Our target is a 4Fe-4S dicluster domain-containing protein from a Candidatus Bathyarchaeota archaeon. Its site combines hydrophobic side chains from helices and loops with charged residues nearby.

Here is the target sequence, which may be one domain of the protein: MRITVDLNKCIGCGACELACSQKNDGAFRISKARIRVDKGPETILRDKKFAVYVCHQCENAPCILSCPQGALFKDSTTGIVKVDEDKCIGCSLCVQACPYNAIWIDALKGKAFKCQICDQVQPPCVNICPRNALSIGGGE

And here is our starting minibinder, 82 residues long: DDKREYVIKILAALIFARRLFKKKGGKIKEEDFDEVLEFLRELMPDEDDKKLKKLAKKIIKKIKNVKNPEDMVEEALEIYLQ

Structure prediction before any mutation:
């Protein structure tokens, strides 16, 4: 289970980033978003070349395998890959290991953070998307 | 809920317009209005076009006076409340 992206529908607006950071950090701070949109040129209607970075919830997660502190783990109930901030030392090995560029280090806390699907409770990125480019699971 | 999502969309449009404004050296031309309007049409496909034109004008007017990104949240709220 993961947030899936249909890039053919994406318009690069970044509403998902704003909704995510507002829900998860209480502020409209794109640098804290757990989904990121490479918006490219301002003339989006012409080019429509966007990249969206969000965790793929990998089966054999490279981020878990790379972590020397055991801070990245699968939730035993949901299978969602999560970060234990108490164990995380901010070494960035998981950032380098992620093949989807979907893990970041919080500049203030010095801890890794990533999408955790809002614990499957109404992810705001899915709800806000004006093009229905985002969904939960492999639904396509 | 719906109000929060609408404010988020206004904020996304303000951020788009600020990027366009900065790219053009702080000069807004008539063609930039058309770009903001087209962005709004994609962002709010169910919204009345007359309302989108008014919204684009408000965004362009506000972005001329916005110097810092932190001011965009306040501007988005002002636009929503009008």
């Amino acid at each position: 289970m993961r947030i899936t992206v249909d890039l053919n529908k994406c318009i690069g607006c970044g509403a998902c980033e704003l909704a995510c950071s507002q829900k998860n950090d209480g502020a409209f701070r794109i640098s804290k978003a757990r989904i990121r949109v490479d918006k490219g040129p301002e003339t989006i209607l012409r080019d429509k070349k966007f990249a969206v970075y969000v965790c793929h919830q990998c089966e054999n997660a490279p981020c878990i395998l790379s972590c020397p502190q055991g801070a990245l783990f699968k939730d035993s109930t949901t299978g969602i890959v999560k970060v234990d901030e108490d164990k995380c030392i901010g070494c960035s090995l998981c950032v380098q290991a992620c093949p989807y560029n979907a893990i970041w280090i919080d500049a203030l806390k010095g801890k890794a953070f990533k999408c955790q699907i809002c614990d499957q409770v109404q992810p705001p990125c899915v709800n806000i998307c004006p093009r229905n480019a985002l969904s939960i699971g492999g639904g396509e | 809920d719906d109000k929060r999502e609408y404010v988020i969309k206004i904020l996304a449009a303000l951020i788009f317009a600020r990027r366009l404004f900065k790219k053009k050296g702080g000069k807004i031309k008539e063609e930039d209005f058309d770009e903001v309007l087209e962005f709004l049409r994609e962002l709010m496909p169910d919204e009345d076009d007359k309302k989108l034109k008014k919204l684009a004008k408000k965004i362009i007017k506000k972005i001329k006076n916005v110097k810092n990104p932190e001011d965009m949240v306040e501007e988005a709220l002002e636009i929503y409340l009008q």

Every structure and every effect on binding here is computed, with nothing measured.

At the start, the binder's helix 1 lays I8, L11 and I15 against target L18. Helix 2 brings F39 and L43 to target C13, and helix 4 puts V73 on target F28. Each mutant is made from the best design so far, the incumbent, and compared with it.

## Mutant 1

In this model, I8->L, F16->K, F39->V and V73->I appear to leave the binder far worse at binding the target. Binder I8 originally nestles among target A15, L18, A19, F28 and I128, while binder F39 covers target C13 and I44. Reshaping one and shrinking the other may spoil the fit, but the mutant cannot be placed reliably, and no single substitution can take the blame.

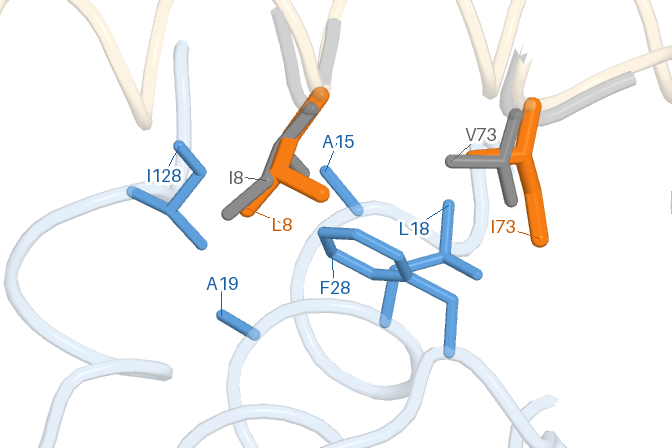
I8->L and V73->I are laid onto the earlier pose, with old side chains gray, new ones orange, and target A15, L18, A19, F28 and I128 blue. Dashes in these pictures mark polar contacts in a single prediction; the text counts only contacts that most of the models share.

## Mutant 2

The binder bearing E35->A, F39->Y, L43->F and V73->T is predicted to engage the target far less tightly than the incumbent does. No dependable complex emerges. Both binder residues that meet target C13 grow, which could crowd that loop, and threonine brings a hydroxyl to a hydrophobic contact with target F28.

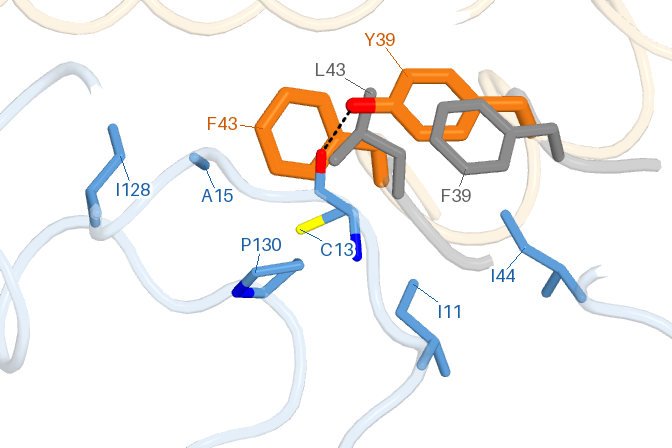
L43->F and F39->Y appear with target I11, C13, A15, I44, I128 and P130.

## Mutant 3

Now E5->R, I8->D, K23->N and V73->I: predicted binding goes down sharply. The binder's placement becomes uncertain. Burying aspartate in the hydrophobic surroundings of position 8 is probably costly, and asparagine cannot keep the salt bridge from binder K23 to target E42.

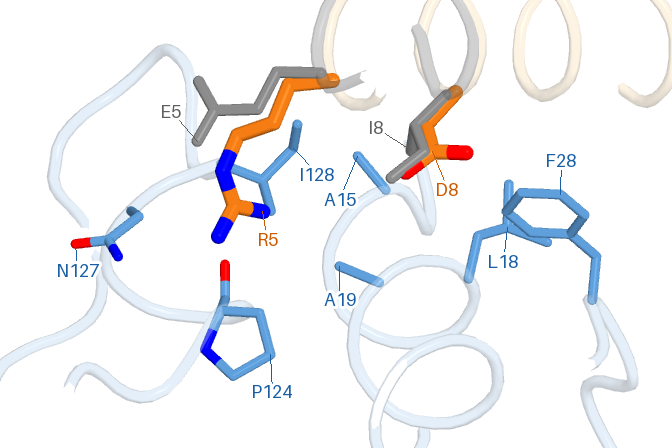
I8->D and E5->R are laid onto the earlier pose near target A15, L18, F28, N127 and I128.

## Mutant 4

In this model, E5->I, L11->K, F39->L and E42->L appear to make a far poorer binder. With no trustworthy pose, we reason from the old contacts. Binder E42 gives up the charge that pairs with target R131, while lysine adds a charge where binder L11 lies against target L18 and F28. Either could hurt.

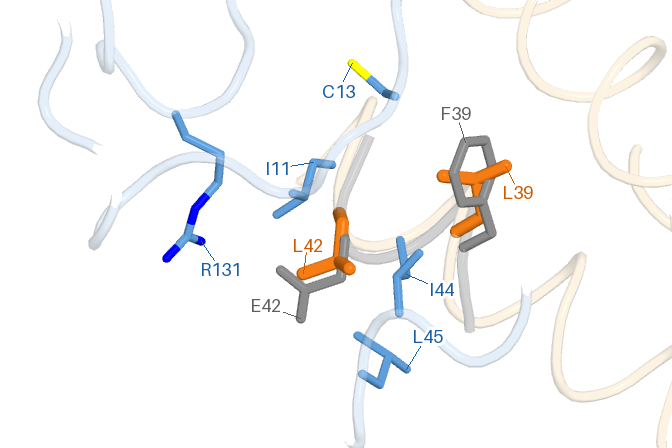
E42->L and F39->L are laid onto the earlier pose beside target I11, C13, I44, L45 and R131.

## Mutant 5

The binder bearing E5->L and F39->I is expected to hold the target less tightly than the incumbent does. Position 5 still touches target I128. Position 39 keeps target C13 but trades I44 for L45, and binder A12 gains target A15. Losing the aromatic ring is a plausible cause, though the two substitutions are not separated here.

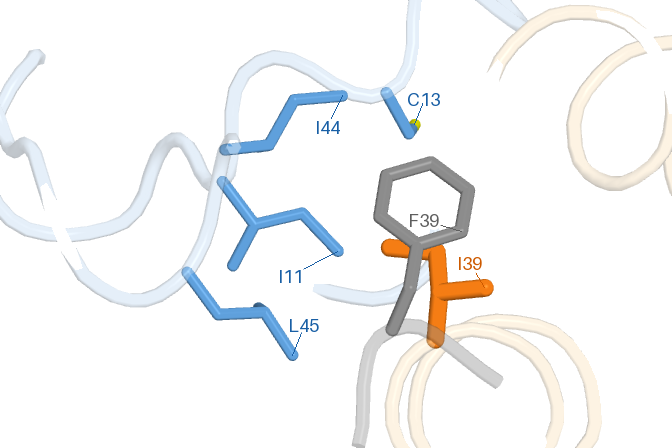
F39->I is shown with target I11, C13, I44 and L45.

## Mutant 6

Take L11->K alone: computed binding drops steeply. Leucine rests on target L18 and F28, and with lysine the binder finds no convincing seat. This hydrophobic patch apparently tolerates a charge poorly. The substitution could suffice to explain mutant 4, although that does not clear its companions there.

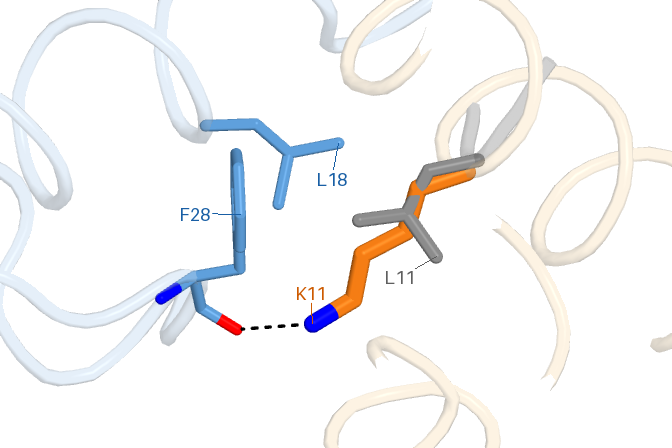
L11->K is shown beside target L18 and F28.

## Mutant 7

In this model, E35->T appears to leave the binder no better or worse at binding. The glutamate on helix 2 only grazes target T43, and threonine makes no lasting contact, suggesting a peripheral position. Binder K9 also slips off target I128 without evident cost. The starting design remains our incumbent.

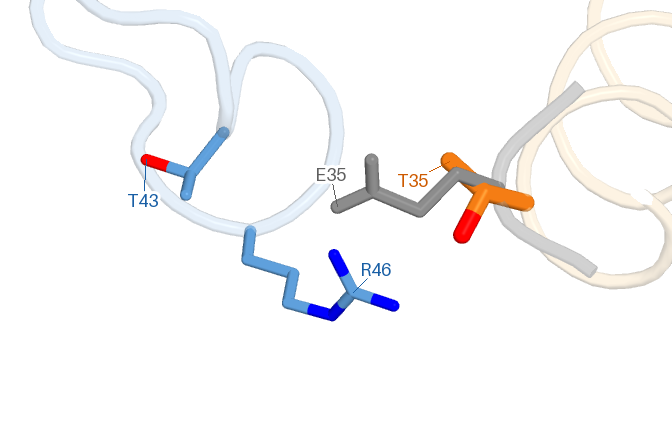
E35->T appears near target T43 and R46.

## Mutant 8

The binder bearing E70->D is predicted to engage the target more tightly than the incumbent does. This shortens a helix 4 side chain while keeping its charge. Neither version touches the target consistently, and binder K9 loses target I128, so the contacts do not explain the gain. We carry D70 forward.

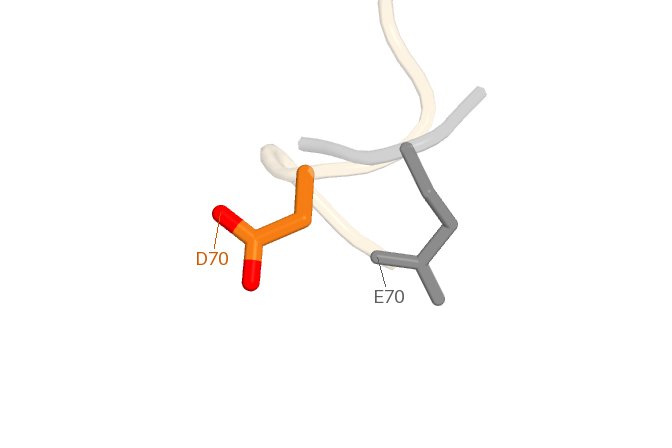
E70->D is shown with no target residue close enough to draw.

## Mutant 9

Next, I15->Y: predicted binding stays put. Isoleucine and tyrosine both lean on target L18. This helix 1 position seems to have room for a ring, but the extra bulk finds no new partner, and the incumbent keeps I15.

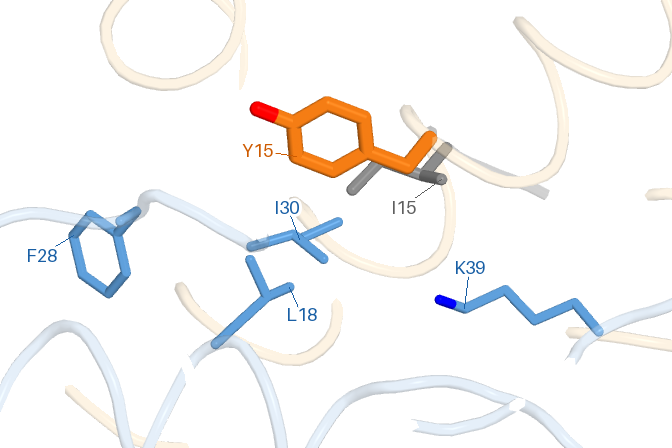
I15->Y is shown among target L18, F28, I30 and K39.

## Mutant 10

In this model, R4->L, F16->A, K23->V and F39->E appear to weaken binding. Binder position 4 adds target F28 to its contact with Q22, position 16 moves from target T43 to I44, and position 23 settles against target E42. Binder K9 regains target I128. Position 39, however, leaves target C13 for L45, and replacing that ring with a charge may outweigh the added packing.

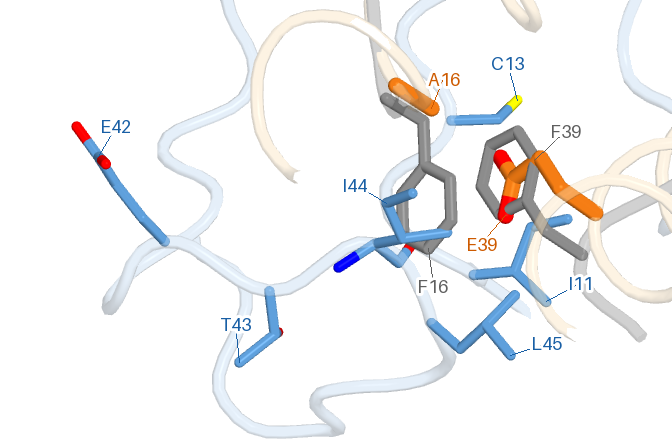
F39->E and F16->A appear with target I11, C13, E42, T43, I44 and L45.

## Mutant 11

The binder bearing only F39->I is modelled as gripping less tightly than the incumbent. Isoleucine meets target L45 instead of C13, and a new contact between binder A12 and target A15 does not compensate. This isolates our suspect from mutant 5. Since isoleucine keeps target C13 there, the likely issue is how well a broad, flat ring fits these loops, beyond any single contact.

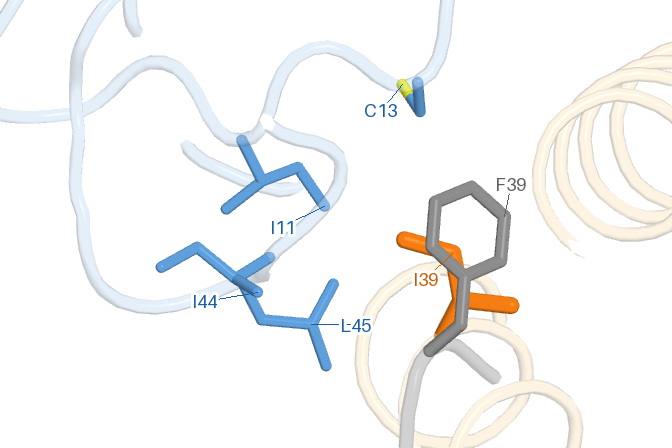
F39->I is drawn beside target I11, C13, I44 and L45.

## Mutant 12

Consider E5->L, A12->R, F16->V and L43->S: predicted binding falls a long way. No reliable arrangement is found. Binder A12 lies just at the surface of target C13, A15 and L18, where arginine may not fit, and serine removes most of the hydrophobic side chain that binder L43 offers target C13.

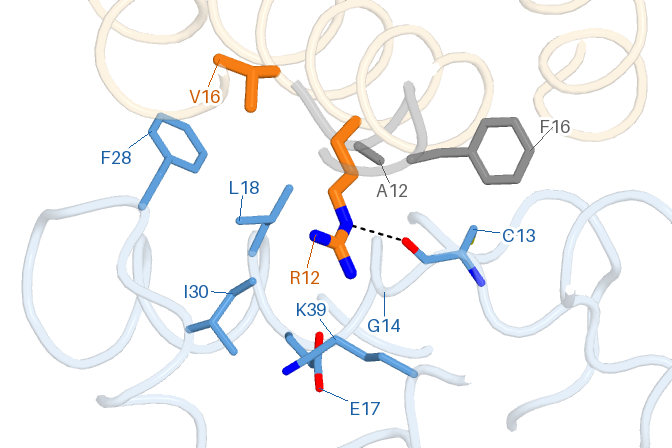
A12->R and F16->V are shown with target C13, G14, E17, L18 and K39.

## Mutant 13

In this model, I8->L and I15->G appear to leave the binder far worse at binding. Its position on the target is unresolved. Leucine changes the branching at the closely surrounded position 8, while glycine removes a side chain from target L18 and may loosen helix 1. Every mutant altering binder I8 has fared badly, though always with other substitutions present.

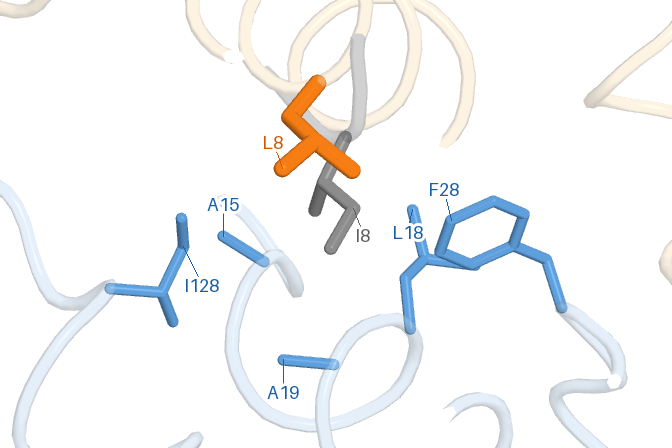
I8->L is shown among target A15, L18, A19, F28 and I128.

## Mutant 14

The binder bearing R4->F is expected to engage the target about as tightly as the incumbent does. The ring, near the start of helix 1, keeps target Q22 and adds F28, while binder D70 reaches target R29. Extra contacts need not improve a prediction, and R4 stays.

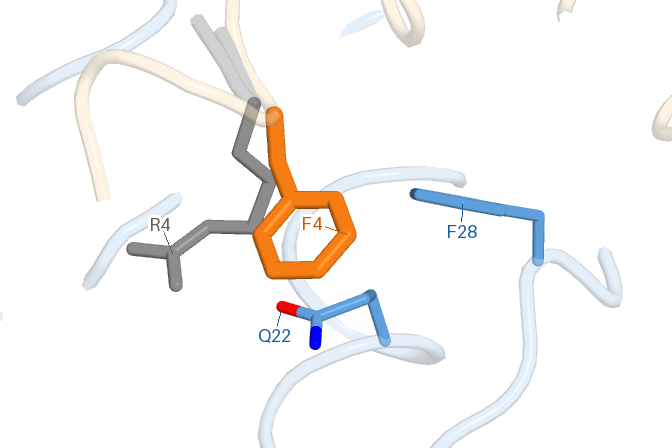
R4->F appears beside target Q22 and F28.

## Mutant 15

Now L11->I with P69->E: computed binding goes up. Position 11 keeps target L18 and F28 and, unlike the lysine version, stays hydrophobic. On helix 4, glutamate brushes target I30, where proline had no stable contact. Neighbouring binder D70 now rests against target R29, with backbone-mediated hydrogen bonds to R29 and I30. Meanwhile, binder I15 loses target L18, and binder R19 loses target K39.

Closer engagement of helix 4 may explain the gain, but either substitution could be responsible. Both join the incumbent.

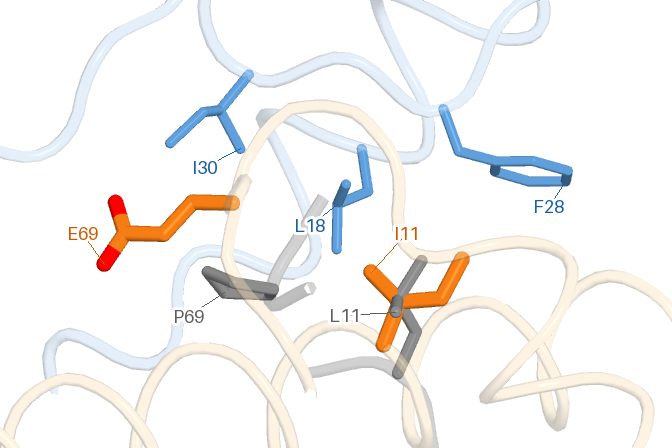
L11->I and P69->E are shown with target L18, F28 and I30.

## Mutant 16

In this model, R4->M, E5->K, K9->R and I15->H appear to leave the binder better at binding the target. Binder K5 keeps the old contact with target I128 and adds N127, hydrogen bonding to its backbone. Where lysine only skimmed target I128, binder R9 hydrogen bonds to that backbone and lies against target P130. Binder H15 touches target L18 as well as I30, and binder M4 keeps target F28 but releases Q22.

Elsewhere, binder A12, R19 and E69 pick up target A15, K39 and R29, respectively, while binder D70 loses its recent packing and hydrogen bonds. The long, basic side chains reaching the target backbone are an attractive explanation, but the credit belongs to the set, and we keep all four.

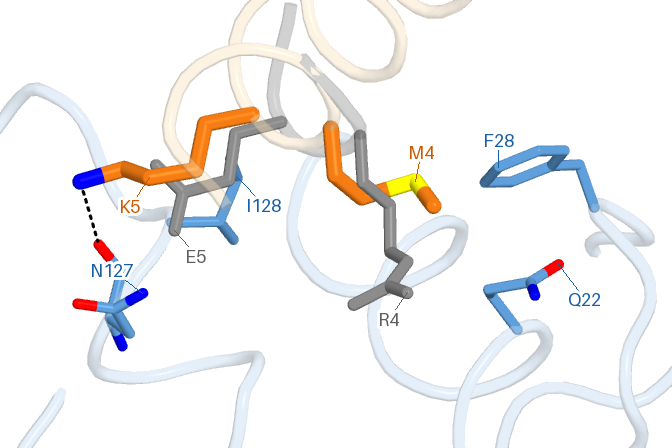
E5->K and R4->M appear with target Q22, F28, N127 and I128.

## Mutant 17

The binder bearing K5->D, H15->N, F16->I and E35->F is predicted to engage the target less tightly than the incumbent does. Aspartate retains target I128 but cannot donate lysine's hydrogen bond to target N127. Asparagine loses target L18 and hardly reaches I30, and binder R9 comes off target P130. Positions 16 and 35 are marginal before and after, so the losses around positions 5, 9 and 15 seem the likelier cause.

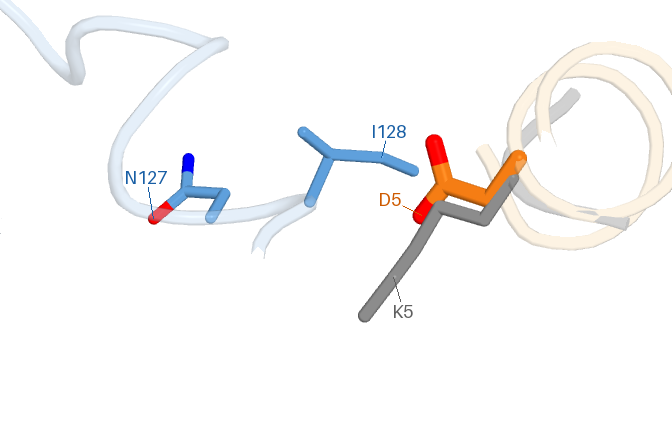
K5->D is shown beside target N127 and I128.

## What this target wants

The best design overall is mutant 16, predicted to bind far better than the start, with a confidently modelled interface. It carries R4->M, E5->K, K9->R, L11->I, I15->H, P69->E and E70->D.

Here is its sequence: DDKMKYVIRIIAALHFARRLFKKKGGKIKEEDFDEVLEFLRELMPDEDDKKLKKLAKKIIKKIKNVKNEDDMVEEALEIYLQ

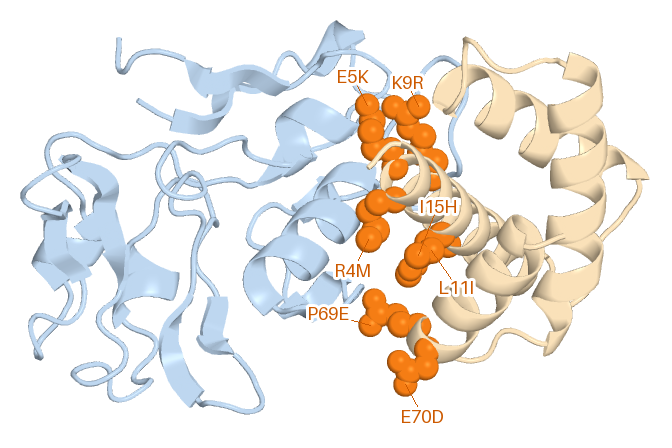
The whole final complex shows the target in pale blue, the binder in pale orange, and side chains that differ from the start as orange spheres.

The predictions favor a hydrophobic centre on the binder: isoleucines at 8 and 11 against target L18 and F28, a small alanine at 12 against target A15, and valine at 73 on target F28. On helix 2, they favor phenylalanine at 39 over target C13 and I44, retained alongside binder L43 and the salt bridge from binder E42 to target R131.

Around that centre, they favor long, basic hydrogen-bond donors at binder positions 5 and 9, reaching the backbone of target N127 and I128, and acids at 69 and 70, which both end up in salt bridges with target R29. Of those four choices, only D70 is tested alone. Binder positions 4 and 15 accept several sizeable side chains.

The clearest things to avoid are lysine at binder position 11 and isoleucine in place of the ring at 39. The combined mutants also caution, less directly, against reshaping or charging position 8, enlarging 12, stripping 15 down to glycine, or making 43 small and polar.